Reshaping a minibinder against DNA polymerase III subunit chi

A protein surface that mixes aromatic rings with polar groups poses a double problem: a binder has to shield the greasy parts from water without stranding a charge or a hydrogen-bonding group. The site considered here, on DNA polymerase III subunit chi from Leeia, presented a tryptophan and a phenylalanine among histidines, threonines and acidic residues. Every structure and binding effect described below was a computational prediction, and none was measured.

The target sequence was: MTQVDFYSPVADKLGFALRLCQKAHTRQWRVLFWFDDVVALQHCSHQLWTRQPTSFVAHSRVDELAAADSPLLLAYAGLSPDGDLPHYDVLVNFSQDTPLPFARFARLVEMVGEDEADQLRCRTRFRYYREHGYPLQHHVLGSDA

The starting binder, 85 residues long, was: SDEEEYERLKRQFHELLKKNPPGEPMSKEAQRELARLTRKIIKKMRKIYGPSSSPEYFRHMRVLVNALFQYLRANGIDPDGIEEQ

Here is the predicted structure of the unmutated complex.
Amino acid sequence: MTQVDFYSPVADKLGFALRLCQKAHTRQWRVLFWFDDVVALQHCSHQLWTRQPTSFVAHSRVDELAAADSPLLLAYAGLSPDGDLPHYDVLVNFSQDTPLPFARFARLVEMVGEDEADQLRCRTRFRYYREHGYPLQHHVLGSDA
Amino acid sequence: SDEEEYERLKRQFHELLKKNPPGEPMSKEAQRELARLTRKIIKKMRKIYGPSSSPEYFRHMRVLVNALFQYLRANGIDPDGIEEQ
Repeated sequence: MTQVDFYSPVADKLGFALRLCQKAHTRQWRVLFWFDDVVALQHCSHQLWTRQPTSFVAHSRVDELAAADSPLLLAYAGLSPDGDLPHYDVLVNFSQDTPLPFARFARLVEMVGEDEADQLRCRTRFRYYREHGYPLQHHVLGSDA
Repeated sequence: SDEEEYERLKRQFHELLKKNPPGEPMSKEAQRELARLTRKIIKKMRKIYGPSSSPEYFRHMRVLVNALFQYLRANGIDPDGIEEQ
């Protein structure tokens, strides 16, 4: 049954998710980022190209030929029409909703941003996972100085 | 060296993308520059991380090249032309 992990507060969701990717990859776990739509996915891809001046982060959409070899996958609803994904290890939620395929994954990562609207949406999803009996943990991220 | 030129090309690519934020249309001039930089970057990646490198590095290079092609496509640039030089 999917382990659901909430992290709060997360000021830099992409930075946090990339650090999580590094840890997951040392354990041979693959990571998939889930987005609301193609626009959100493209925004993330742009940031992956520009985040550090000389560092390129290898990534692929789930519907691309290179997906099987990619350490980081990007997706949104309907991008894989038959519903099969290259892996079901770790799902990181960048969307505003519960990701459609989340229950097939070993782990779902939820990130609670600093804005009130995101916090409200995250509380709603937290109650949903709790009410449906998913193993659920809330990690309070530590000291920001 | 090839590694130094690769690093220089990545910095130019980074600066171009910072000037062209997502969600805004890229000008024809910016599209041509992106295609030009991408062509040079892929050529350097293939030289540095070609089949004679470790299998892990070669696989990651192939994933990066594919990701660059998809990024070009998202910005209205035909990636098929990049490989025909």

The binder's first helix lay along the target's His46, Trp49 and Thr50 and the loop containing Thr54 and Phe56. Its third helix met Trp49 too, along with the target stretch from Ala58 to Ser70. Each step altered the running best, and only improvements were carried forward.

Modeling suggested that, with glutamate in place of Lys10, the binder lost much of its affinity. This first-helix lysine had rested against the target's Thr54 and Phe56 and hydrogen-bonded to the Thr54 backbone. The variant could not be placed reliably. A carboxylate cannot donate a hydrogen bond, and its negative charge probably sat poorly beside a backbone carbonyl and an aromatic ring.

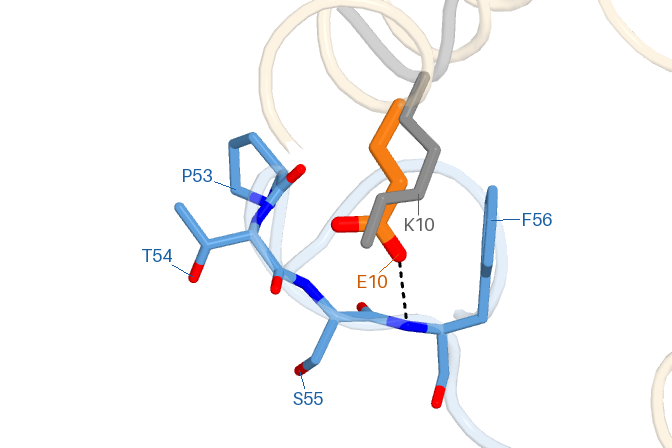
Glutamate in place of Lys10 near the target's Thr54 and Phe56, with the old side chain gray, the new one orange and target residues blue. These views use one predicted model apiece and draw its polar contacts as dashes; the text follows the consensus of the predictions, so the two can differ.

For the variant with tyrosine in place of Arg59, predicted affinity was similar to that of the running best. The arginine, on the third helix, had leaned on the target's Asp69, whereas tyrosine found no lasting partner. The binder's Val63 and Asn66 also gave up some packing, apparently at little cost. Arginine stayed.

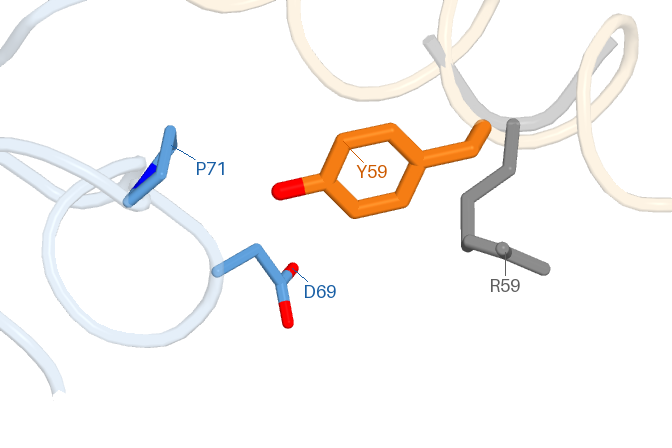
Tyrosine in place of Arg59 near the target's Asp69 and Pro71, with the old binder laid onto the new pose.

Against the target, the form with tyrosine in place of Leu68 was predicted to perform far worse than the running best. This third-helix leucine had packed against the target's Trp49, and no credible complex emerged without it. A rigid ring with a polar tip was probably a poor match for the space leucine filled.

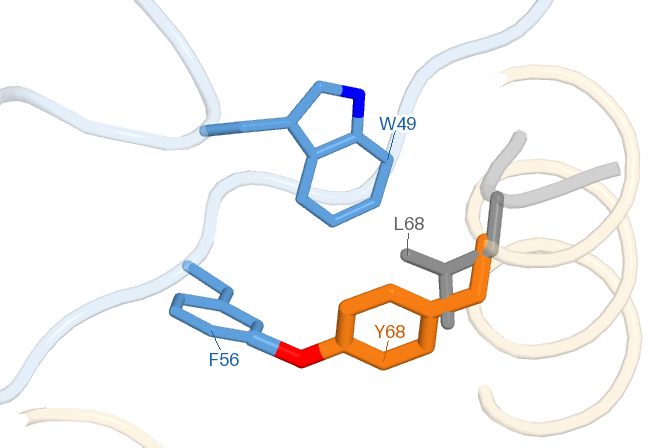
Tyrosine in place of Leu68, beside the target's Trp49 and Phe56.

When the next step introduced glutamine in place of Leu17, threonine in place of Gly23 and leucine in place of Ala67, the modeled binding became much looser. The binder's Leu17 had touched the target's His46, Trp49 and Thr50, its Ala67 had sat against the target's Trp49 and His59, and its loop residue Gly23 had made no regular contact. The variant's position was uncertain. Added polarity at 17 or crowding at 67 could have been responsible, but the substitutions could not be judged separately.

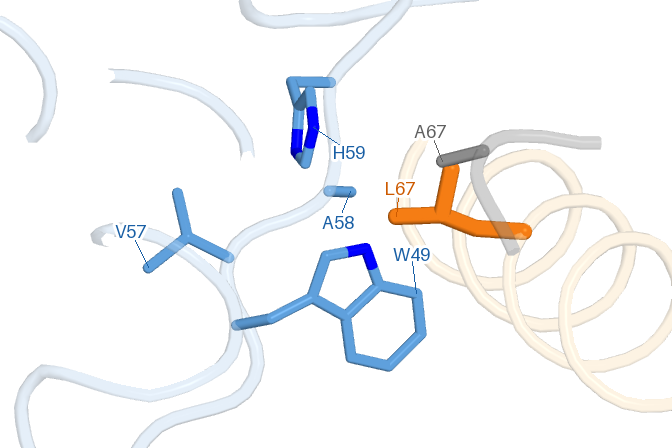
Leucine in place of Ala67, near the target's Trp49, Ala58 and His59.

On the next prediction, tyrosine in place of Leu64 would make binding far weaker. From the third helix, this leucine had reached the target's Trp49, Phe56 and Ala58 together. Tyrosine yielded no dependable arrangement, which suggested a hydrophobic niche particular about the shape of its occupant.

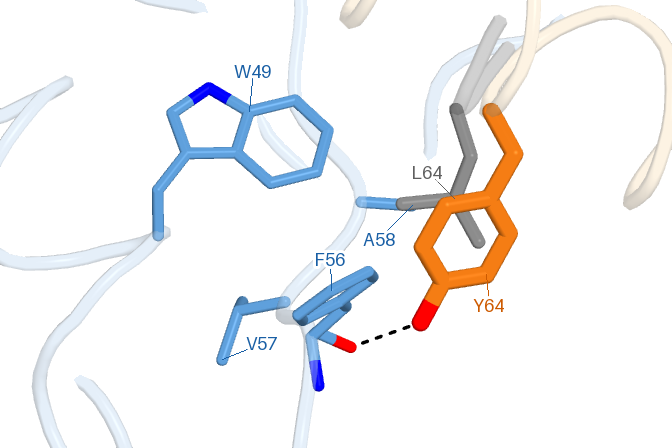
Tyrosine in place of Leu64, among the target's Trp49, Phe56 and Ala58.

With proline in place of Leu17, modeling indicated a large loss of affinity and left the binding geometry unresolved. Besides packing on the target's His46, Trp49 and Thr50, the leucine had made a hydrogen bond from its backbone to His46. Proline offers less nonpolar reach and lacks the amide hydrogen a helix uses, so packing and backbone shape may both have suffered.

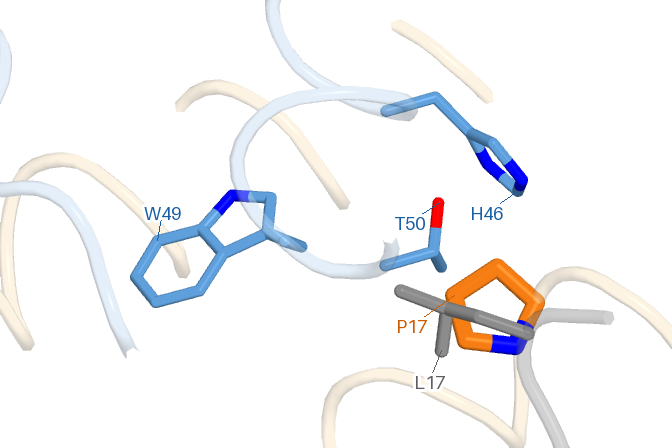
Proline in place of Leu17 near the target's His46, Trp49 and Thr50, with the variant laid onto the earlier design's pose.

The variant with tyrosine in place of Asn66 had lower predicted affinity than the running best. The binder's asparagine, on the third helix, had hydrogen-bonded to the target's Glu64 and touched the target's Ala66. No trustworthy placement was found afterward. Tyrosine can donate a hydrogen bond too, but its hydroxyl perhaps lay too far out to replace the short amide.

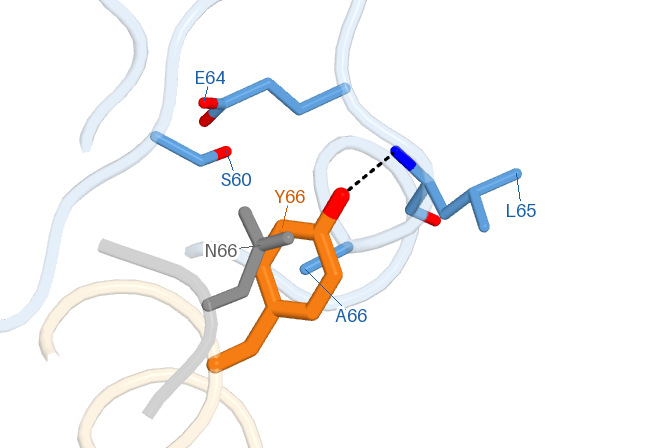
Tyrosine in place of Asn66, near the target's Glu64 and Ala66.

The form with isoleucine in place of Phe13 fared far worse than the running best in the calculation. This first-helix ring had spanned the target's Trp49 and Phe56, and the variant had no well-defined fit. Isoleucine is also hydrophobic, so the loss probably reflected its shorter reach and lack of a flat aromatic face.

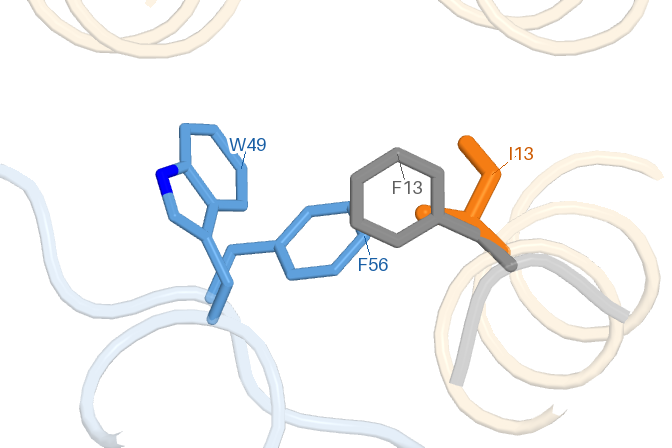
Isoleucine in place of Phe13, beside the target's Trp49 and Phe56.

Introducing methionine in place of Leu64 gave looser predicted binding, though the drop was smaller than with tyrosine. Again no reliable complex replaced the leucine's contacts with the target's Trp49, Phe56 and Ala58. A flexible nonpolar chain may have adapted better than a ring while still missing the fit of leucine's compact fork.

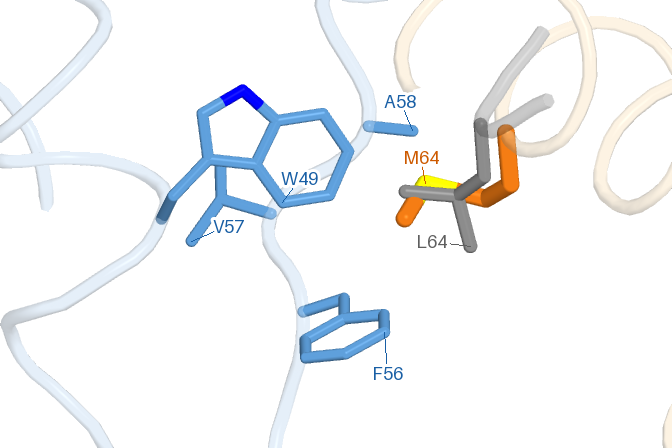
Methionine in place of Leu64, among the target's Trp49, Phe56 and Ala58.

By prediction, combining leucine in place of Glu7, serine in place of Leu17 and valine in place of Ala67 would make binding much weaker. The binder's Glu7, on the first helix, had hydrogen-bonded to the target's Thr54, while the other two had bordered the target's Trp49. The variant could not be positioned convincingly. It lost a polar group, shrank a hydrophobic side chain and enlarged a small one, and any of these might have mattered.

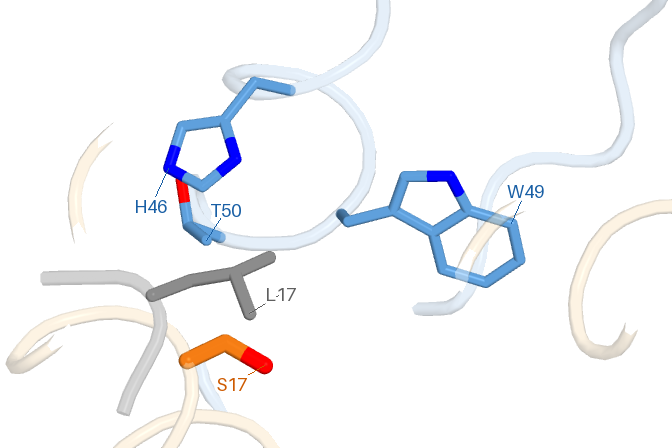
Serine in place of Leu17, near the target's His46, Trp49 and Thr50.

Modeling suggested that serine in place of Arg59 cost the binder affinity. The arginine's contact with the target's Asp69 gave way to an uncertain complex. Since tyrosine had been tolerated without that contact, its loss was not a sufficient explanation; a larger side chain may simply have supported this region better.

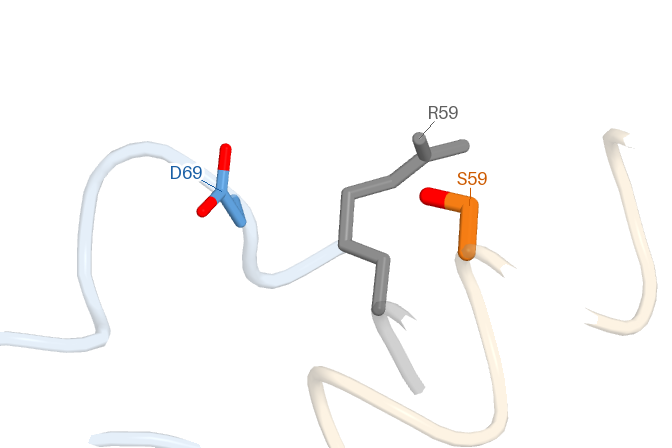
Serine in place of Arg59, near the target's Asp69.

For the variant with lysine in place of Arg59, predicted affinity was higher, and it became the running best. Lysine lay against the target's Asp69 just as arginine had. Both offer a positive charge suited to an acidic neighbor, and the contacts did not reveal why lysine did better.

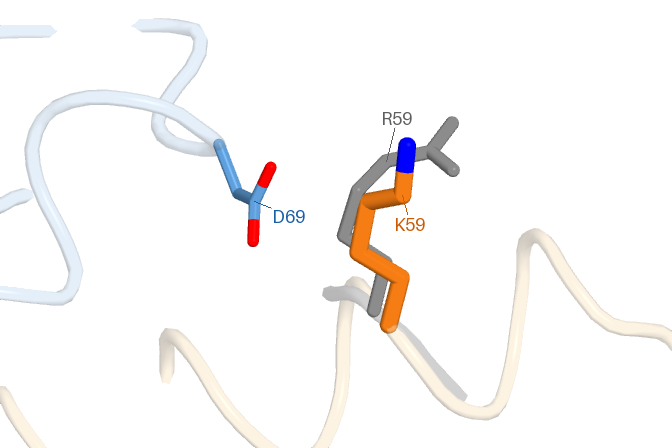
Lysine in place of Arg59, near the target's Asp69.

The form with aspartate in place of Val63 was computed to perform far worse than the running best, with no settled position on the target. This third-helix valine had nestled against the target's Ala58, Asp69 and Ser70. Aspartate presumably had to shed water there while approaching another negative charge.

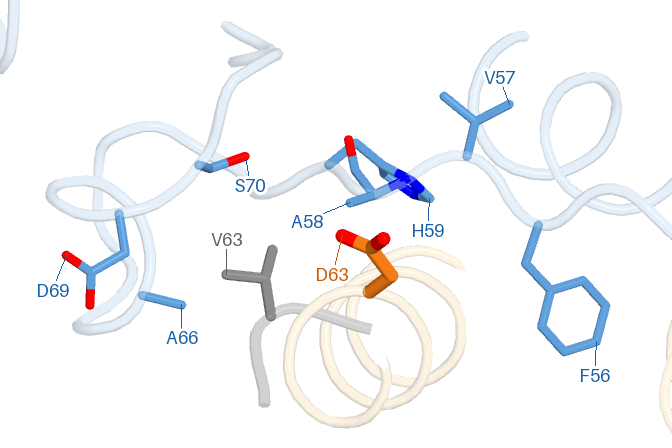
Aspartate in place of Val63 near the target's Ala58, Asp69 and Ser70, with the variant laid onto the earlier design's pose.

When phenylalanine was introduced in place of Tyr71, predicted binding held about steady. Either ring, projecting from the third helix, packed on the target's His46 and Trp49, although the backbone hydrogen bond from the binder's Leu17 to His46 disappeared. The tyrosine hydroxyl seemed dispensable, but with no clear gain the substitution was not kept.

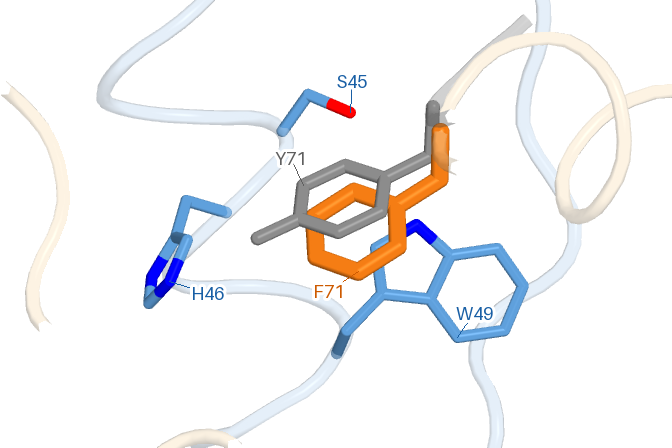
Phenylalanine in place of Tyr71, beside the target's His46 and Trp49.

On the following prediction, valine in place of Leu68 would make binding far weaker. No believable complex was obtained, and the shorter valine may have failed to reach the target's Trp49. With both a larger and a smaller residue faring badly, this position appeared to need leucine's particular dimensions.

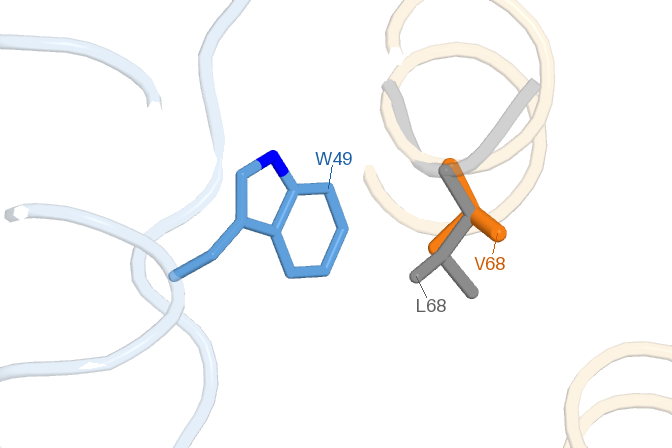
Valine in place of Leu68, beside the target's Trp49.

With tyrosine in place of His14, modeling suggested that the binder roughly retained its affinity. The first-helix histidine had touched the target's Thr50 and Pro53 and hydrogen-bonded to the Thr50 backbone. Tyrosine lost that bond but extended its packing to the target's Gln52, perhaps an even trade. It was not carried forward.

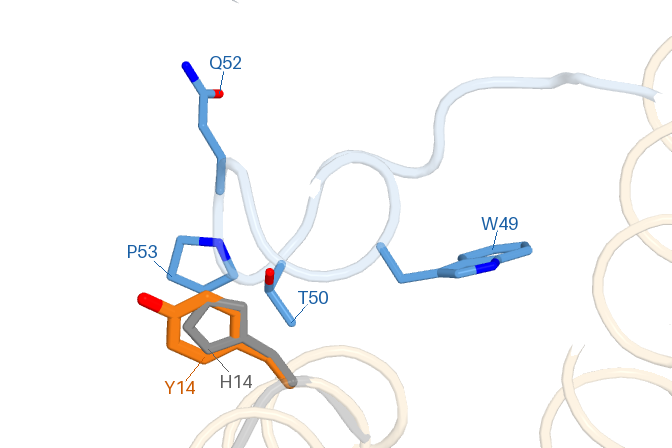
Tyrosine in place of His14, near the target's Thr50, Gln52 and Pro53.

The variant with arginine in place of His14 had higher predicted affinity and became the running best. Arginine kept the packing on the target's Thr50 and, giving up histidine's backbone bond and Pro53 contact, reached the target's Ser55 to form a hydrogen bond. Meanwhile the binder's Lys10 and Arg11 lost touch with the target's Thr54. A long, flexible hydrogen-bond donor seemed to suit this loop well enough to outweigh those losses.

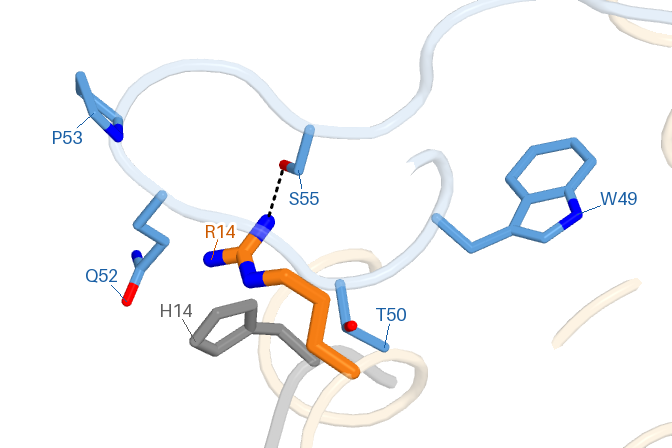
Arginine in place of His14, near the target's Thr50, Pro53 and Ser55.

The form with lysine in place of Glu7, glutamine in place of Lys10 and arginine in place of Lys59 was predicted to perform worse than the running best. The binder's Glu7, by now without a regular partner, became a lysine touching the target's Thr54, and Gln10 added Thr54 to its contact with Phe56. Neither residue at binder position 59 held a steady contact, and the binder's Arg14 switched its hydrogen bond from the target's Ser55 to the Thr50 backbone. These contacts did not explain the decline, although the step did undo the earlier favorable lysine substitution.

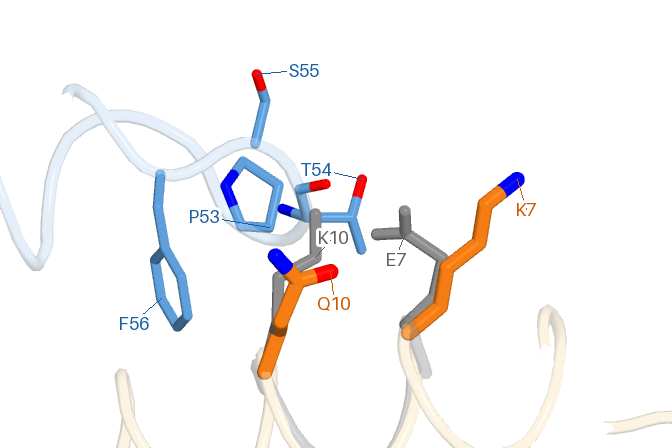
Glutamine in place of Lys10 and lysine in place of Glu7, near the target's Thr54 and Phe56.

Introducing glutamine in place of Lys10, glycine in place of Ala67 and valine in place of Tyr71 gave tighter predicted binding, and all three were kept. Glutamine preserved the contact with the target's Phe56, valine preserved that with Trp49, and glycine only grazed Trp49, where alanine had packed. The binder's Arg14 traded its bond to the target's Ser55 for bonds to the Gln52 and Pro53 backbone and packed on Pro53, while the binder's Leu64 lost contact with Phe56. Smaller side chains may have let the helices settle differently, but no single substitution could be credited.

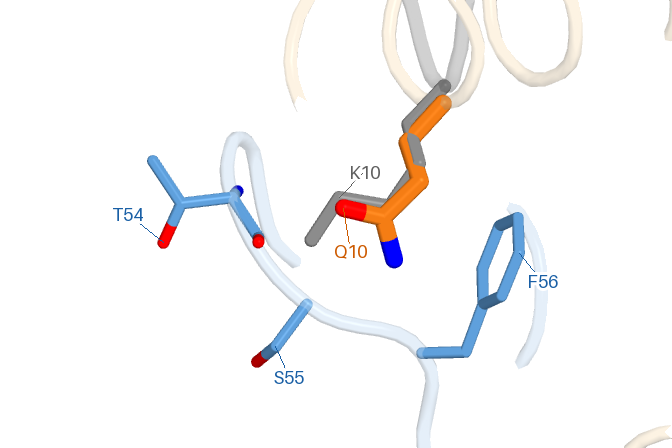
Glutamine in place of Lys10, near the target's Thr54 and Phe56.

That design was the overall best, with a confidently modeled interface and far better predicted binding than the start. It carried Gln10, Arg14, Lys59, Gly67 and Val71, and its sequence was: SDEEEYERLQRQFRELLKKNPPGEPMSKEAQRELARLTRKIIKKMRKIYGPSSSPEYFKHMRVLVNGLFQVLRANGIDPDGIEEQ

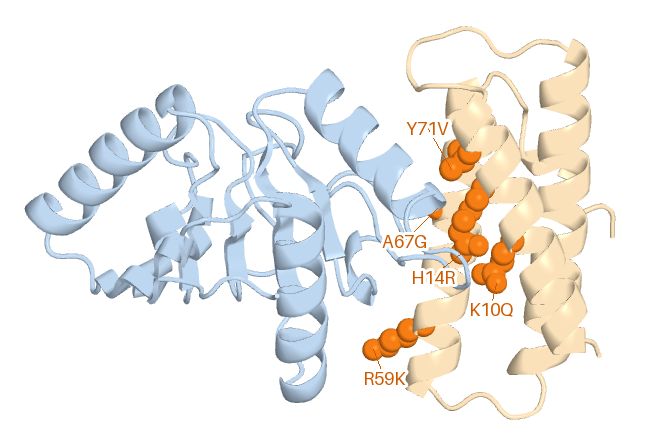
The whole final complex, with the target pale blue, the binder pale orange and side chains that differ from the start as orange spheres.

Above all, the predictions favored closely fitted hydrophobic cover for the target's Trp49 and Phe56: phenylalanine at binder position 13 and leucines at 17, 64 and 68. Every replacement tried there was unfavorable, even nonpolar ones, as was proline at 17. Valine at binder position 63 suited the patch around the target's Ala58 and Asp69. Binder position 71 did not require a ring, and position 67 was small in every favored design, though it was never varied alone.

Around that core, the predictions favored hydrogen-bond donors of suitable reach: arginine at binder position 14 for the loop after the target's Thr50, and asparagine at 66 for the target's Glu64. Lysine was preferred at binder position 59, beside the target's Asp69, which also formed a salt bridge with the binder's Arg62 in the final model. Binder position 10 accommodated lysine or glutamine. The other changes to avoid were negative charge at binder positions 10 and 63, serine at 59 and a bulky ring at 66.